User: I have a target, a helix-turn-helix domain-containing protein from Nocardiopsaceae, and a nanobody to improve against it. Both chains are numbered sequentially, not by an antibody scheme.
Target: MTCAPLTRQELEKLPPVLDPPTAGRLLGIGRTTTYSLLAAGAFPAPAFRAGKRWRIPTAGVCHLLGIAYPPPPARETSESHEEEADDTHQ
Starting nanobody: QVQLQESGGGSVQAGGSLRLSCVASGSILHILASDWYRQAPGKQRELVAGIRGGGFTLYGDFVKGRFTISRDNAKNTVYLQMDSLKPEDTAVYYCAALLLLPNYDIGDYWGHGTQVTVSS

Predicted starting complex, target first:
């Protein structure tokens, strides 16, 4: 069975910190493999523990994958003072 | 030893179609990202399309819905379906991939490129 691909809308809604299953989904690796990499200290993006839970910064995974995060703002038709710091994405 | 090999290039008339393939061979744990780039003579290399391990796709602005990236994970193969080809699509097309290896190292790998020529 193949997991559904992530959509642009789902990427836009990602929180700034991910749990392992969600980070794994971005990478296309399963939950078991994700936890094995984390436990071995070999997860391919920054990760840290907060208590018993793994916390994986979304920006780190997106940077690895060359995906913009935070997503750039939609083309502004009414912007006047809304400015956001861009991430470097590659 | 890991290698990426492109195929499917060739010559076609404007308005035609081609399908490029990129096969990754060797000992690979997972493909984290796959991209197609192109470079025409005298121009800088530019991203055409990409697909990430989770299925998210990216396209260069010039593609405008004419190309579709897809993959077959069982075959470690990434495809670029190119439709409605224009003479300005003439370039060498390169496959690139971010690979997770069995020793957990990560590396960027590039193919040798395949020529695409679109005649008026």
């Amino acid at each position: 069975m193949t997991c559904a691909p992530l959509t642009r809308q789902e990427l836009e809604k990602l929180p700034p910190v991910l749990d392992p299953p969600t980070a794994g989904r971005l990478l296309g690796i399963g939950r078991t493999t994700t936890y094995s990499l984390l436990a071995a200290g070999a997860f391919p993006a920054p990760a840290f523990r907060a208590g018993k839970r793994w916390r994986i910064p979304t920006a780190g995974v997106c940077h690895l994958l060359g995906i913009a995060y935070p997503p750039p703002p939609a083309r502004e038709t009414s912007e006047s003072h809304e400015e956001e710091a861009d991430d470097t994405h590659q | 030893q890991v290698q990426l090999q492109e195929s499917g290039g060739g010559s076609v008339q404007a308005g035609g179609s081609l399908r490029l393939s990129c096969v990754a061979s060797g000992s690979i744990l997972h493909i984290l990202a796959s991209d197609w780039y192109r470079q025409a003579p005298g121009k800088q290399r530019e991203l055409v399309a990409g697909i990430r391990g989770g299925g998210f796709t990216l396209y260069g602005d010039f593609v405008k819905g004419r190309f579709t990236i897809s993959r077959d994970n069982a075959k470690n193969t990434v495809y670029l379906q190119m439709d409605s080809l224009k003479p300005e699509d003439t370039a060498v097309y390169y496959c690139a991939a971010l690979l997770l290896l069995p020793n957990y190292d990560i590396g960027d790998y590039w193919g040798h490129g395949t020529q695409v020529t679109v005649s008026s």
Where does the nanobody sit?

Advisor: All three of its loops (CDRs) touch the target. In the model, CDR1 and CDR2 lie along target residues Leu26 to Ile29, Leu64 to Ile67, and the patch of Leu6, Arg8 and Leu11. CDR3 covers Leu37, Ala40, Ala42, Pro44 and Leu64. The site is mostly greasy, with exposed backbone that can accept or donate hydrogen bonds. Everything here, structures and outcomes alike, is computed at the predicted interface, not measured.

User: Start with L58F/Y104G. Position 58 is in CDR2 and 104 in CDR3. What does this mutant do?

Advisor: The modelled interaction gets weaker, so the baseline stays the starting design. Tyr104 packs on the target's Leu37, Ala40 and Ala42, while Gly104 only grazes Ala42. Leu58 makes slight contact with Gly66, and Phe58 makes none that lasts. Leu100 picks up Pro44, but Phe56 loses Ile67. Losing the tyrosine's broad ring is a likely reason, though the two edits are not separated.

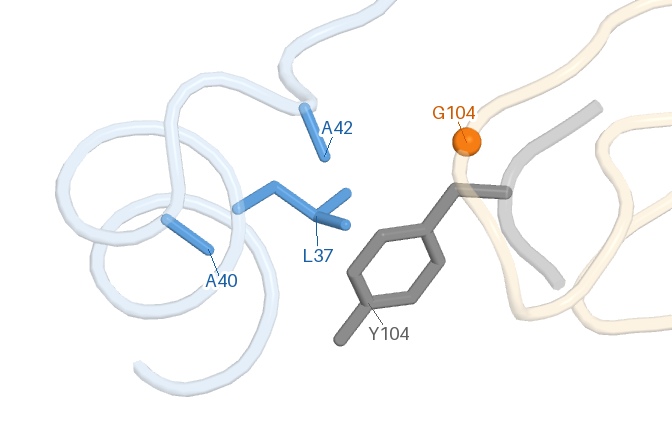
Close-up of Y104G with target residues Leu37, Ala40 and Ala42; the old side chain is gray, the new one orange and the target blue. The close-ups each come from a single predicted structure, whose polar contacts are dashed; some don't hold up in repeat predictions, and the text doesn't count them.

User: Next, R52W/G54Y, both in CDR2.

Advisor: This one is strongly disfavored by the calculation, and the baseline is unchanged. Arg52 hydrogen-bonds through its side chain to the backbone of the target's Leu65 and packs on that residue. Gly54 pairs backbone to backbone with Leu6 and Leu26. The mutant has no reliable predicted pose, so its new contacts can't be read. Two bulky rings may simply not fit here, but which one matters more is open.

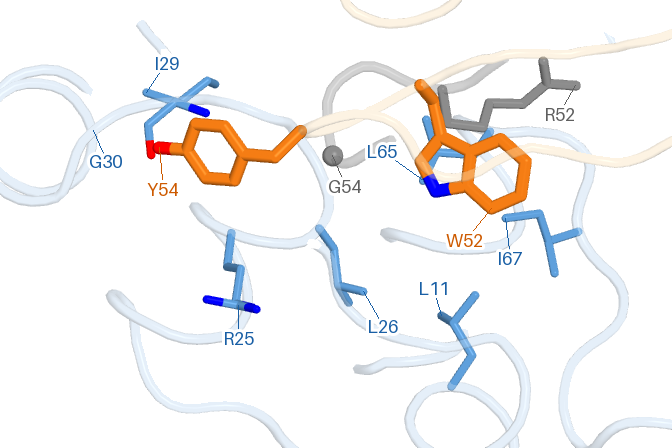
Close-up of G54Y and R52W, with target residues Leu11, Arg25, Leu26, Ile29, Gly30, Leu65 and Ile67.

User: What about H30S/G54D, one edit in CDR1 and one in CDR2?

Advisor: It is expected to hurt badly, and the baseline stays put. His30 hydrogen-bonds to the backbone of the target's Leu27 and Gly28 and packs on Ile29; Gly54 makes the backbone pairing just described. Again the model settles on no dependable pose. Serine is smaller than histidine and aspartate is larger than glycine, so either change could disturb the fit.

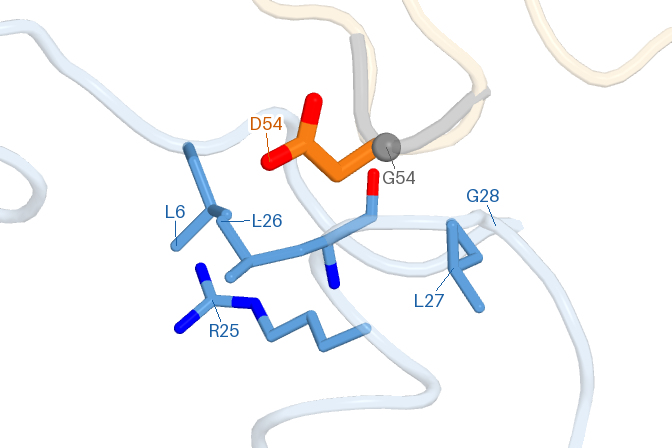
Close-up of G54D, the variant laid onto the earlier design's pose, with target residues Leu6, Arg25, Leu26, Leu27 and Gly28.

User: Now a single edit in CDR1: A33R.

Advisor: The modelled interface improves, and A33R is carried forward into the baseline. Ala33 has no lasting contact with the target. Arg33 hydrogen-bonds to the backbone of Leu64 and packs on Leu65, while the whole pose shifts. The likely reason is that a long, polar side chain reaches backbone that alanine cannot.

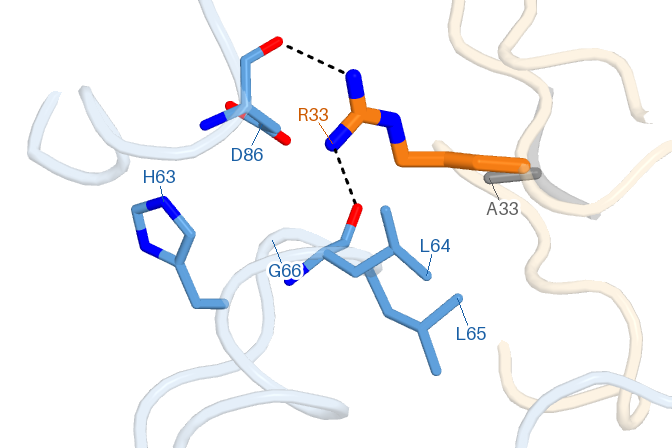
Close-up of A33R, the old binder laid onto the new pose, with target residues His63, Leu64, Leu65, Gly66 and Asp86.

User: With Arg33 in place, how does D108A in CDR3 fare?

Advisor: The calculation sees essentially no change, so the edit is not kept. Neither Asp108 nor Ala108 holds a steady contact with the target. The pose moves a little and Leu32 gives up its packing on the target's Leu27, yet the prediction stays level. A side chain that does not touch the target probably has little direct say.

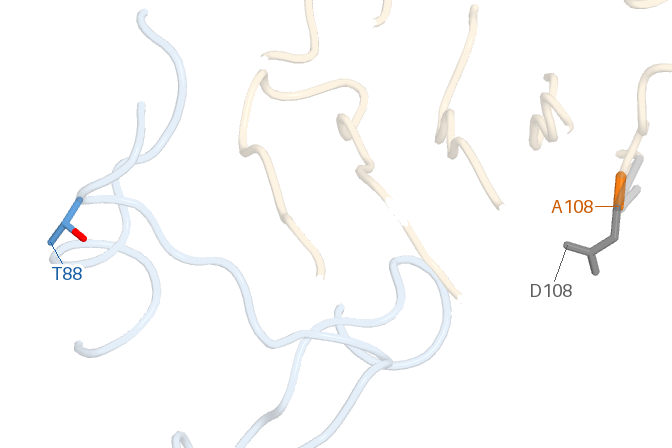
Close-up of D108A with target residue Thr88.

User: And Y59H/L98F, in CDR2 and CDR3?

Advisor: The predicted interaction is about as strong as before, and the baseline holds. Leu98 packs on the target's Leu64; Phe98 keeps that contact and adds His89. Tyr59 has no steady partner, and His59 just brushes Glu84. Both side chains at 98 are large and hydrophobic, which may be why the swap is tolerated.

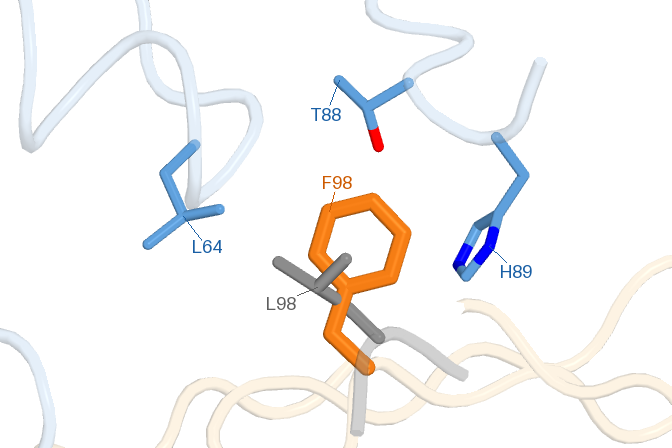
Close-up of L98F with target residues Leu64, Thr88 and His89.

User: G54R comes alone, so it should be easier to read. What happens?

Advisor: The modelled interaction gets much weaker, and Gly54 stays in the baseline. The new arginine does find partners: a salt bridge with the target's Glu10 and a hydrogen bond to the backbone of Ala4, with the backbone pairing to Leu26 kept. But it also sits near Arg25, a like charge. Meanwhile Leu32 loses Leu27, and Phe56 loses Arg8 and Leu11. Making room for a long side chain seems to cost more than the new polar contacts return.

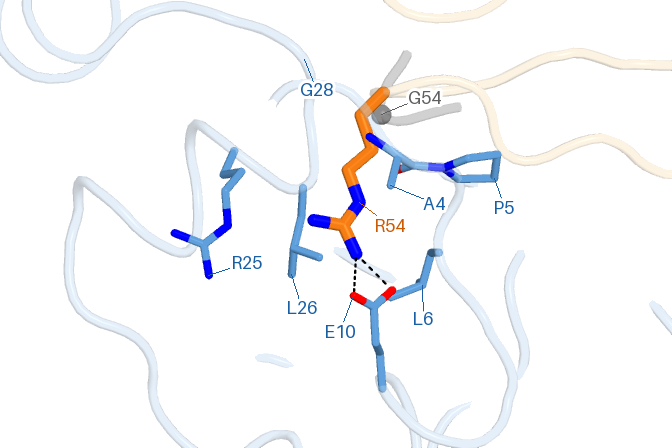
Close-up of G54R with target residues Ala4, Pro5, Leu6, Glu10, Arg25, Leu26 and Gly28.

User: Suppose position 54 takes a greasy residue instead: G54I/L100W, the second edit being in CDR3.

Advisor: That mutant is heavily disfavored by the calculation, and the baseline is kept. Gly54 pairs through its backbone with the target's Leu26, and Leu100 packs on Leu37. No trustworthy pose comes out for the mutant, so neither new side chain can be placed. Both edits add bulk, a plausible problem in a close fit, but the blame can't be divided.

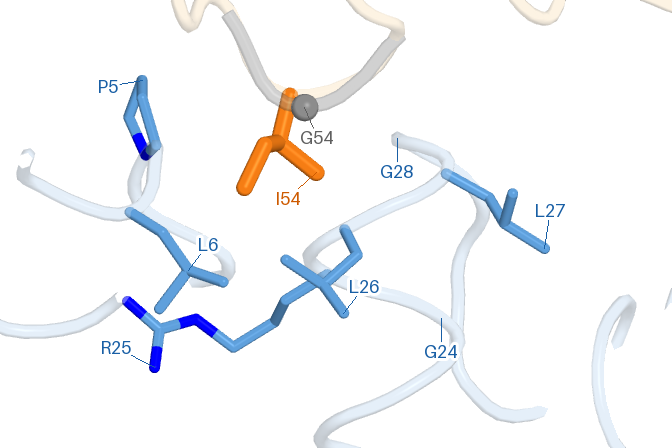
Close-up of G54I, the variant laid onto the earlier design's pose, with target residues Pro5, Leu6, Gly24, Arg25, Leu26, Leu27 and Gly28.

User: Let's try H30N/L98A, in CDR1 and CDR3.

Advisor: The modelled interface deteriorates sharply, so neither edit is adopted. In the baseline His30 packs on the target's Ile29; Asn30 instead hydrogen-bonds to the backbone of Gly28. Leu98 packs on Leu64, and Ala98 has nothing steady in its place. The pose shifts, and Leu100 loses Leu37 while Tyr104 loses Ala40. Alanine is probably too small to fill leucine's place, though this pair doesn't prove it.

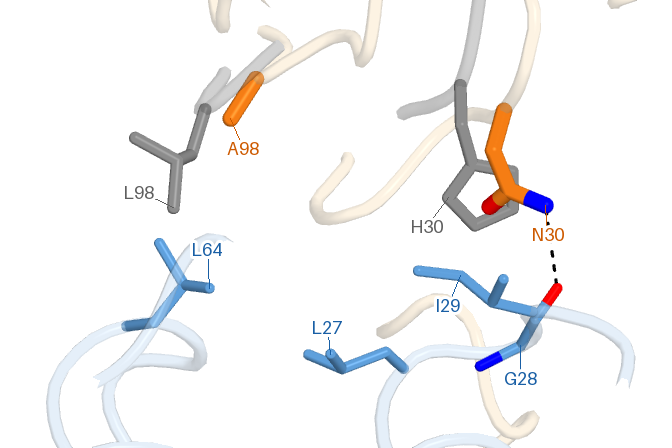
Close-up of H30N and L98A with target residues Leu27, Gly28, Ile29 and Leu64.

User: R52K keeps the positive charge in CDR2. Is that enough?

Advisor: No, it is expected to hurt a great deal, and Arg52 remains. The surprise is that Lys52 keeps the hydrogen bond to the backbone of the target's Leu65, keeps packing there and adds Ile67. The one listed loss is Leu32's packing on Leu27. These contacts don't account for so large a drop; all one can say is that charge alone doesn't replace arginine.

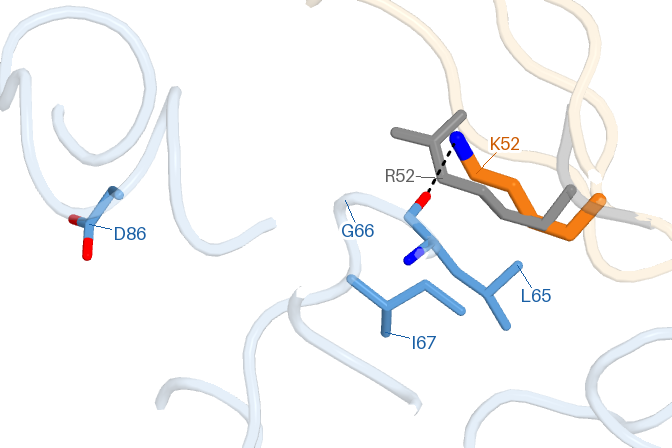
Close-up of R52K with target residues Leu65, Gly66, Ile67 and Asp86.

User: Then R52I/G55N, both in CDR2?

Advisor: The predicted interaction is far weaker, and the baseline is unchanged. Ile52 packs on the target's Leu65 and Ile67 but, having no polar group in its side chain, can't make arginine's hydrogen bond. Gly55 scarcely meets Pro5, whereas Asn55 packs on it. As the pose shifts, Arg33 loses both Leu64 and Leu65, and Tyr104 loses Ala40. The missing hydrogen bond is one likely factor, with G55N's share unknown.

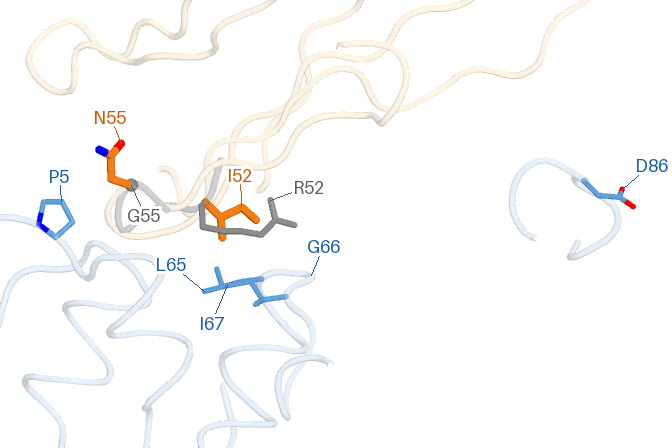
Close-up of R52I and G55N with target residues Pro5, Leu65, Gly66, Ile67 and Asp86.

User: F56L/Y104G brings back the glycine at 104, now with a CDR2 edit.

Advisor: The mutant is disfavored by the calculation, so both aromatic residues stay. Phe56 packs on the target's Arg8 and Leu11, while Leu56 turns up against Ile67. Tyr104 again gives way to a glycine that only grazes Ala42. Leu100 trades Leu37 for Pro44. Y104G has now been part of two weaker mutants, which fits a useful role for the tyrosine ring, but it has not been tested alone.

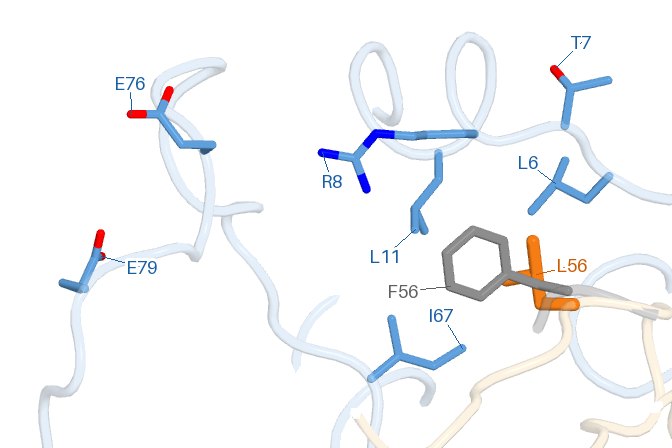
Close-up of F56L with target residues Leu6, Thr7, Arg8, Leu11, Ile67, Glu76 and Glu79.

User: How about G53A/F56V, again in CDR2?

Advisor: The modelled interface gets drastically worse, and the baseline carries on as it was. Gly53 lies lightly against the target's Leu26, Leu27 and Gly28, and Phe56 packs on Arg8 and Leu11. The mutant yields no pose worth interpreting. Valine offers much less surface than phenylalanine, and alanine adds a side chain where there was none; either may contribute.

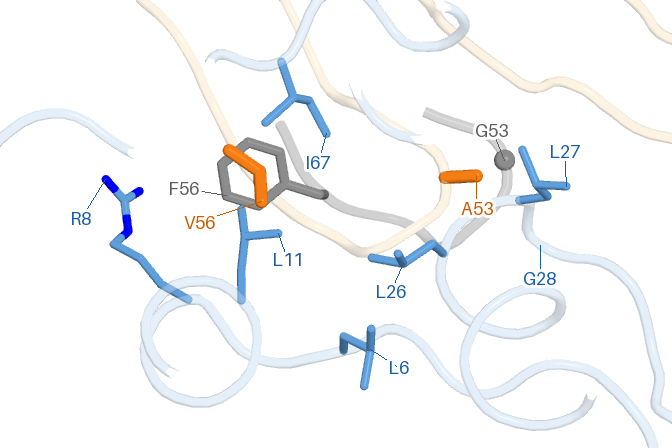
Close-up of F56V and G53A with target residues Leu6, Arg8, Leu11, Leu26, Leu27, Gly28 and Ile67.

User: H30N returns, this time with P102R in CDR3. What now?

Advisor: The modelled interaction gets stronger, and H30N/P102R joins A33R in the baseline. Asn30 keeps His30's packing on the target's Ile29 and adds a hydrogen bond to the backbone of Gly28, a plausible gain from its polar side chain. Position 102 has no steady contact before or after, so any help from Arg102 is unexplained. The result also makes H30N a less likely culprit in the earlier pairing with L98A.

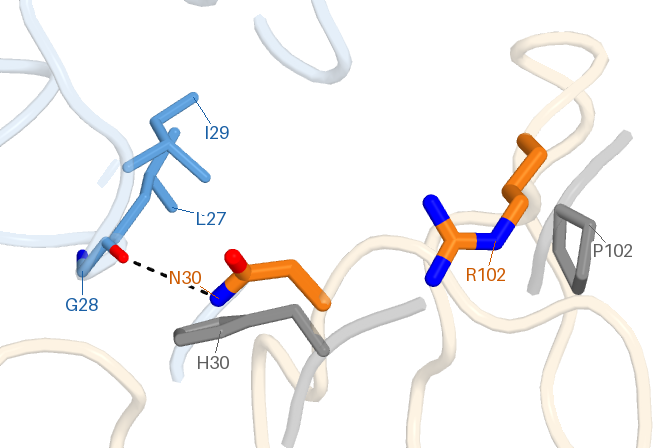
Close-up of H30N and P102R with target residues Leu27, Gly28 and Ile29.

User: Next is R33P/G53P, two prolines in CDR1 and CDR2.

Advisor: It is predicted to be much worse, and the baseline is kept. Arg33 hydrogen-bonds to the backbone of the target's Leu64 and packs on Leu65; Gly53 lies lightly along Leu26 to Gly28. No pose can be trusted for the mutant. Proline's side chain can't hydrogen-bond, and its ring stiffens the backbone, so both edits are suspect.

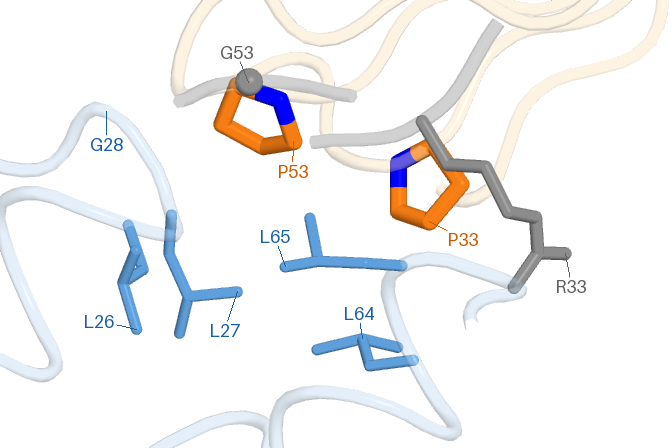
Close-up of G53P and R33P with target residues Leu26, Leu27, Gly28, Leu64 and Leu65.

User: And R33M/L98A, in CDR1 and CDR3?

Advisor: The calculation disfavors it strongly, so Arg33 and Leu98 remain. Met33 still packs on the target's Leu65 but loses the hydrogen bond to Leu64's backbone, which its side chain isn't suited to make. Ala98 again drops the packing on Leu64, and Leu32 loses Pro44. Both edits remove contact with Leu64, a reasonable explanation that leaves their shares unsettled.

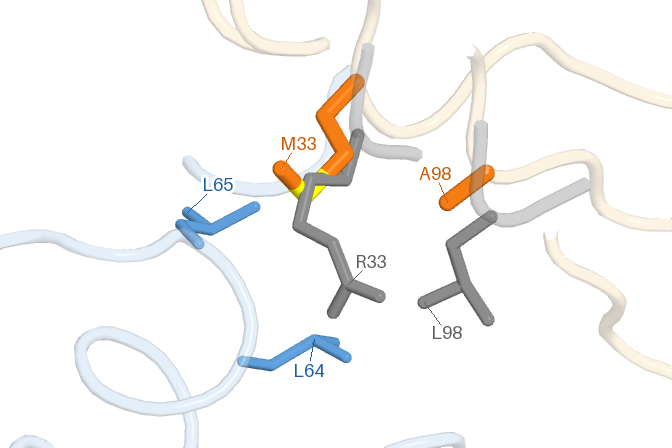
Close-up of R33M and L98A with target residues Leu64 and Leu65.

User: What about N30R/G54K, in CDR1 and CDR2?

Advisor: The modelled interaction becomes far weaker, and the baseline stands. Arg30 looks comfortable: it keeps the hydrogen bond to the backbone of the target's Gly28 and packs on Gly28 and Ile29. Lys54 lies against Arg25, a like charge, and keeps the backbone pairing with Leu26 but not with Leu6. Phe56 loses Arg8 and Leu11, as it does with G54R. That echo points toward position 54, without clearing N30R.

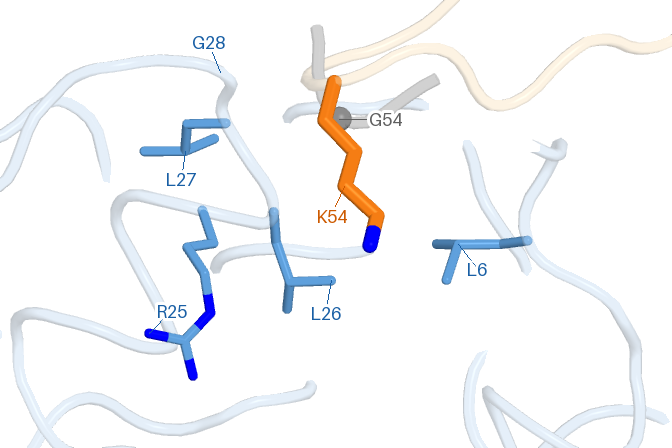
Close-up of G54K with target residues Leu6, Arg25, Leu26, Leu27 and Gly28.

User: T57I/I106V makes two gentle changes, in CDR2 and CDR3.

Advisor: The modelled interface improves, and both edits enter the baseline. Val106 keeps Ile106's packing on the target's Pro44, as a similar, slightly smaller hydrophobic side chain might. Position 57 has no steady contact with either residue, and Leu32 even loses Pro44. The contacts don't explain the gain, nor which edit brings it.

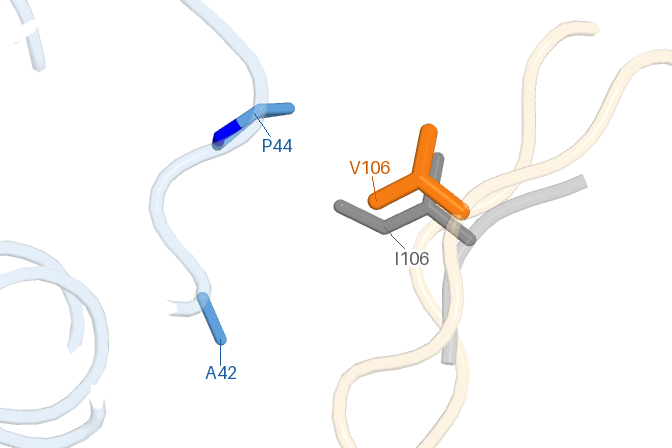
Close-up of I106V with target residues Ala42 and Pro44.

User: Does N30V/I31V, both in CDR1, add anything?

Advisor: It comes out level with the baseline, so it isn't adopted. Val30 keeps packing on the target's Ile29 but, lacking a polar side chain, loses the hydrogen bond to Gly28. Position 31 touches Leu27 only lightly either way. Arg33 loses its hydrogen bond to Leu64 and Val106 loses Pro44, while Leu32 gains Pro44. Gains and losses may roughly offset, so the bond from Asn30 looks helpful rather than essential.

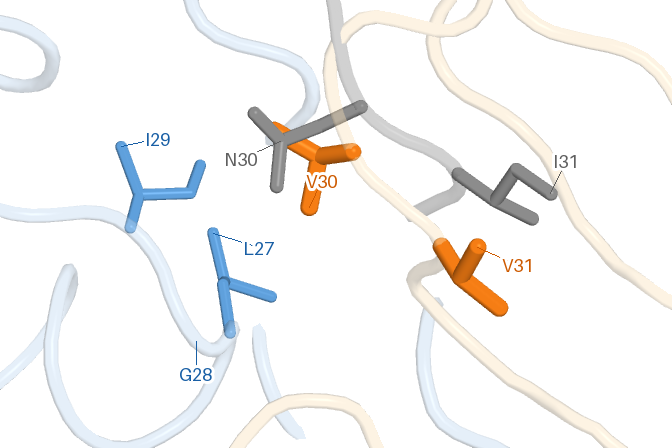
Close-up of N30V and I31V with target residues Leu27, Gly28 and Ile29.

User: So which design is the best overall, and how does it compare with the start?

Advisor: It is the T57I/I106V mutant, which carries H30N, A33R, T57I, P102R and I106V together. Its predicted interaction is far stronger than the starting design's, with a confident modelled interface. Whether it really binds is unknown.
Best design: QVQLQESGGGSVQAGGSLRLSCVASGSILNILRSDWYRQAPGKQRELVAGIRGGGFILYGDFVKGRFTISRDNAKNTVYLQMDSLKPEDTAVYYCAALLLLRNYDVGDYWGHGTQVTVSS

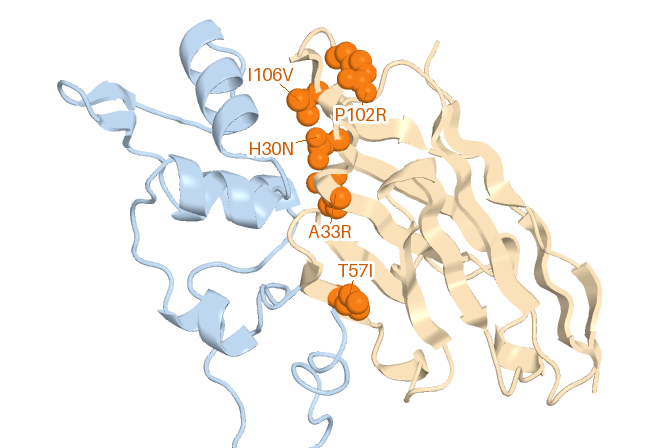
The whole final complex, target pale blue and binder pale orange, with the side chains that differ from the start as orange spheres.

User: What does this target want from a binder, then?

Advisor: The predictions favor hydrogen-bonding side chains over the exposed backbone and hydrophobic ones over the greasy patches. At 33, arginine is the clearest gain, reaching Leu64 and Leu65. At 52, keep arginine: even lysine is predicted to be much worse, for reasons the contacts don't show. At 30, asparagine suits Gly28 and Ile29, though valine, tested with I31V, does about as well.

Keep 54 as glycine. Arginine alone is strongly disfavored there, and tyrosine, aspartate, isoleucine and lysine all appear in failing pairs. Since those differ in charge and polarity, having any side chain at all is the likelier problem. Gly53 may be similar, but it changed only in pairs.

For packing, the predictions favor a large hydrophobic residue at 98 against Leu64, where phenylalanine is tolerated and alanine appears only in much weaker pairs. They also favor phenylalanine at 56 on Arg8 and Leu11, tyrosine at 104 across Leu37, Ala40 and Ala42, and leucine at 100 on Leu37, though the evidence for these three comes only from paired edits. At 106, isoleucine or valine can cover Pro44. Positions 57 and 102 changed in improved designs without touching the target, so their value remains an open question.

Above all, avoid bulk at 54, shrinking the hydrophobic contacts, and assuming that a new salt bridge will pay for a disturbed fit.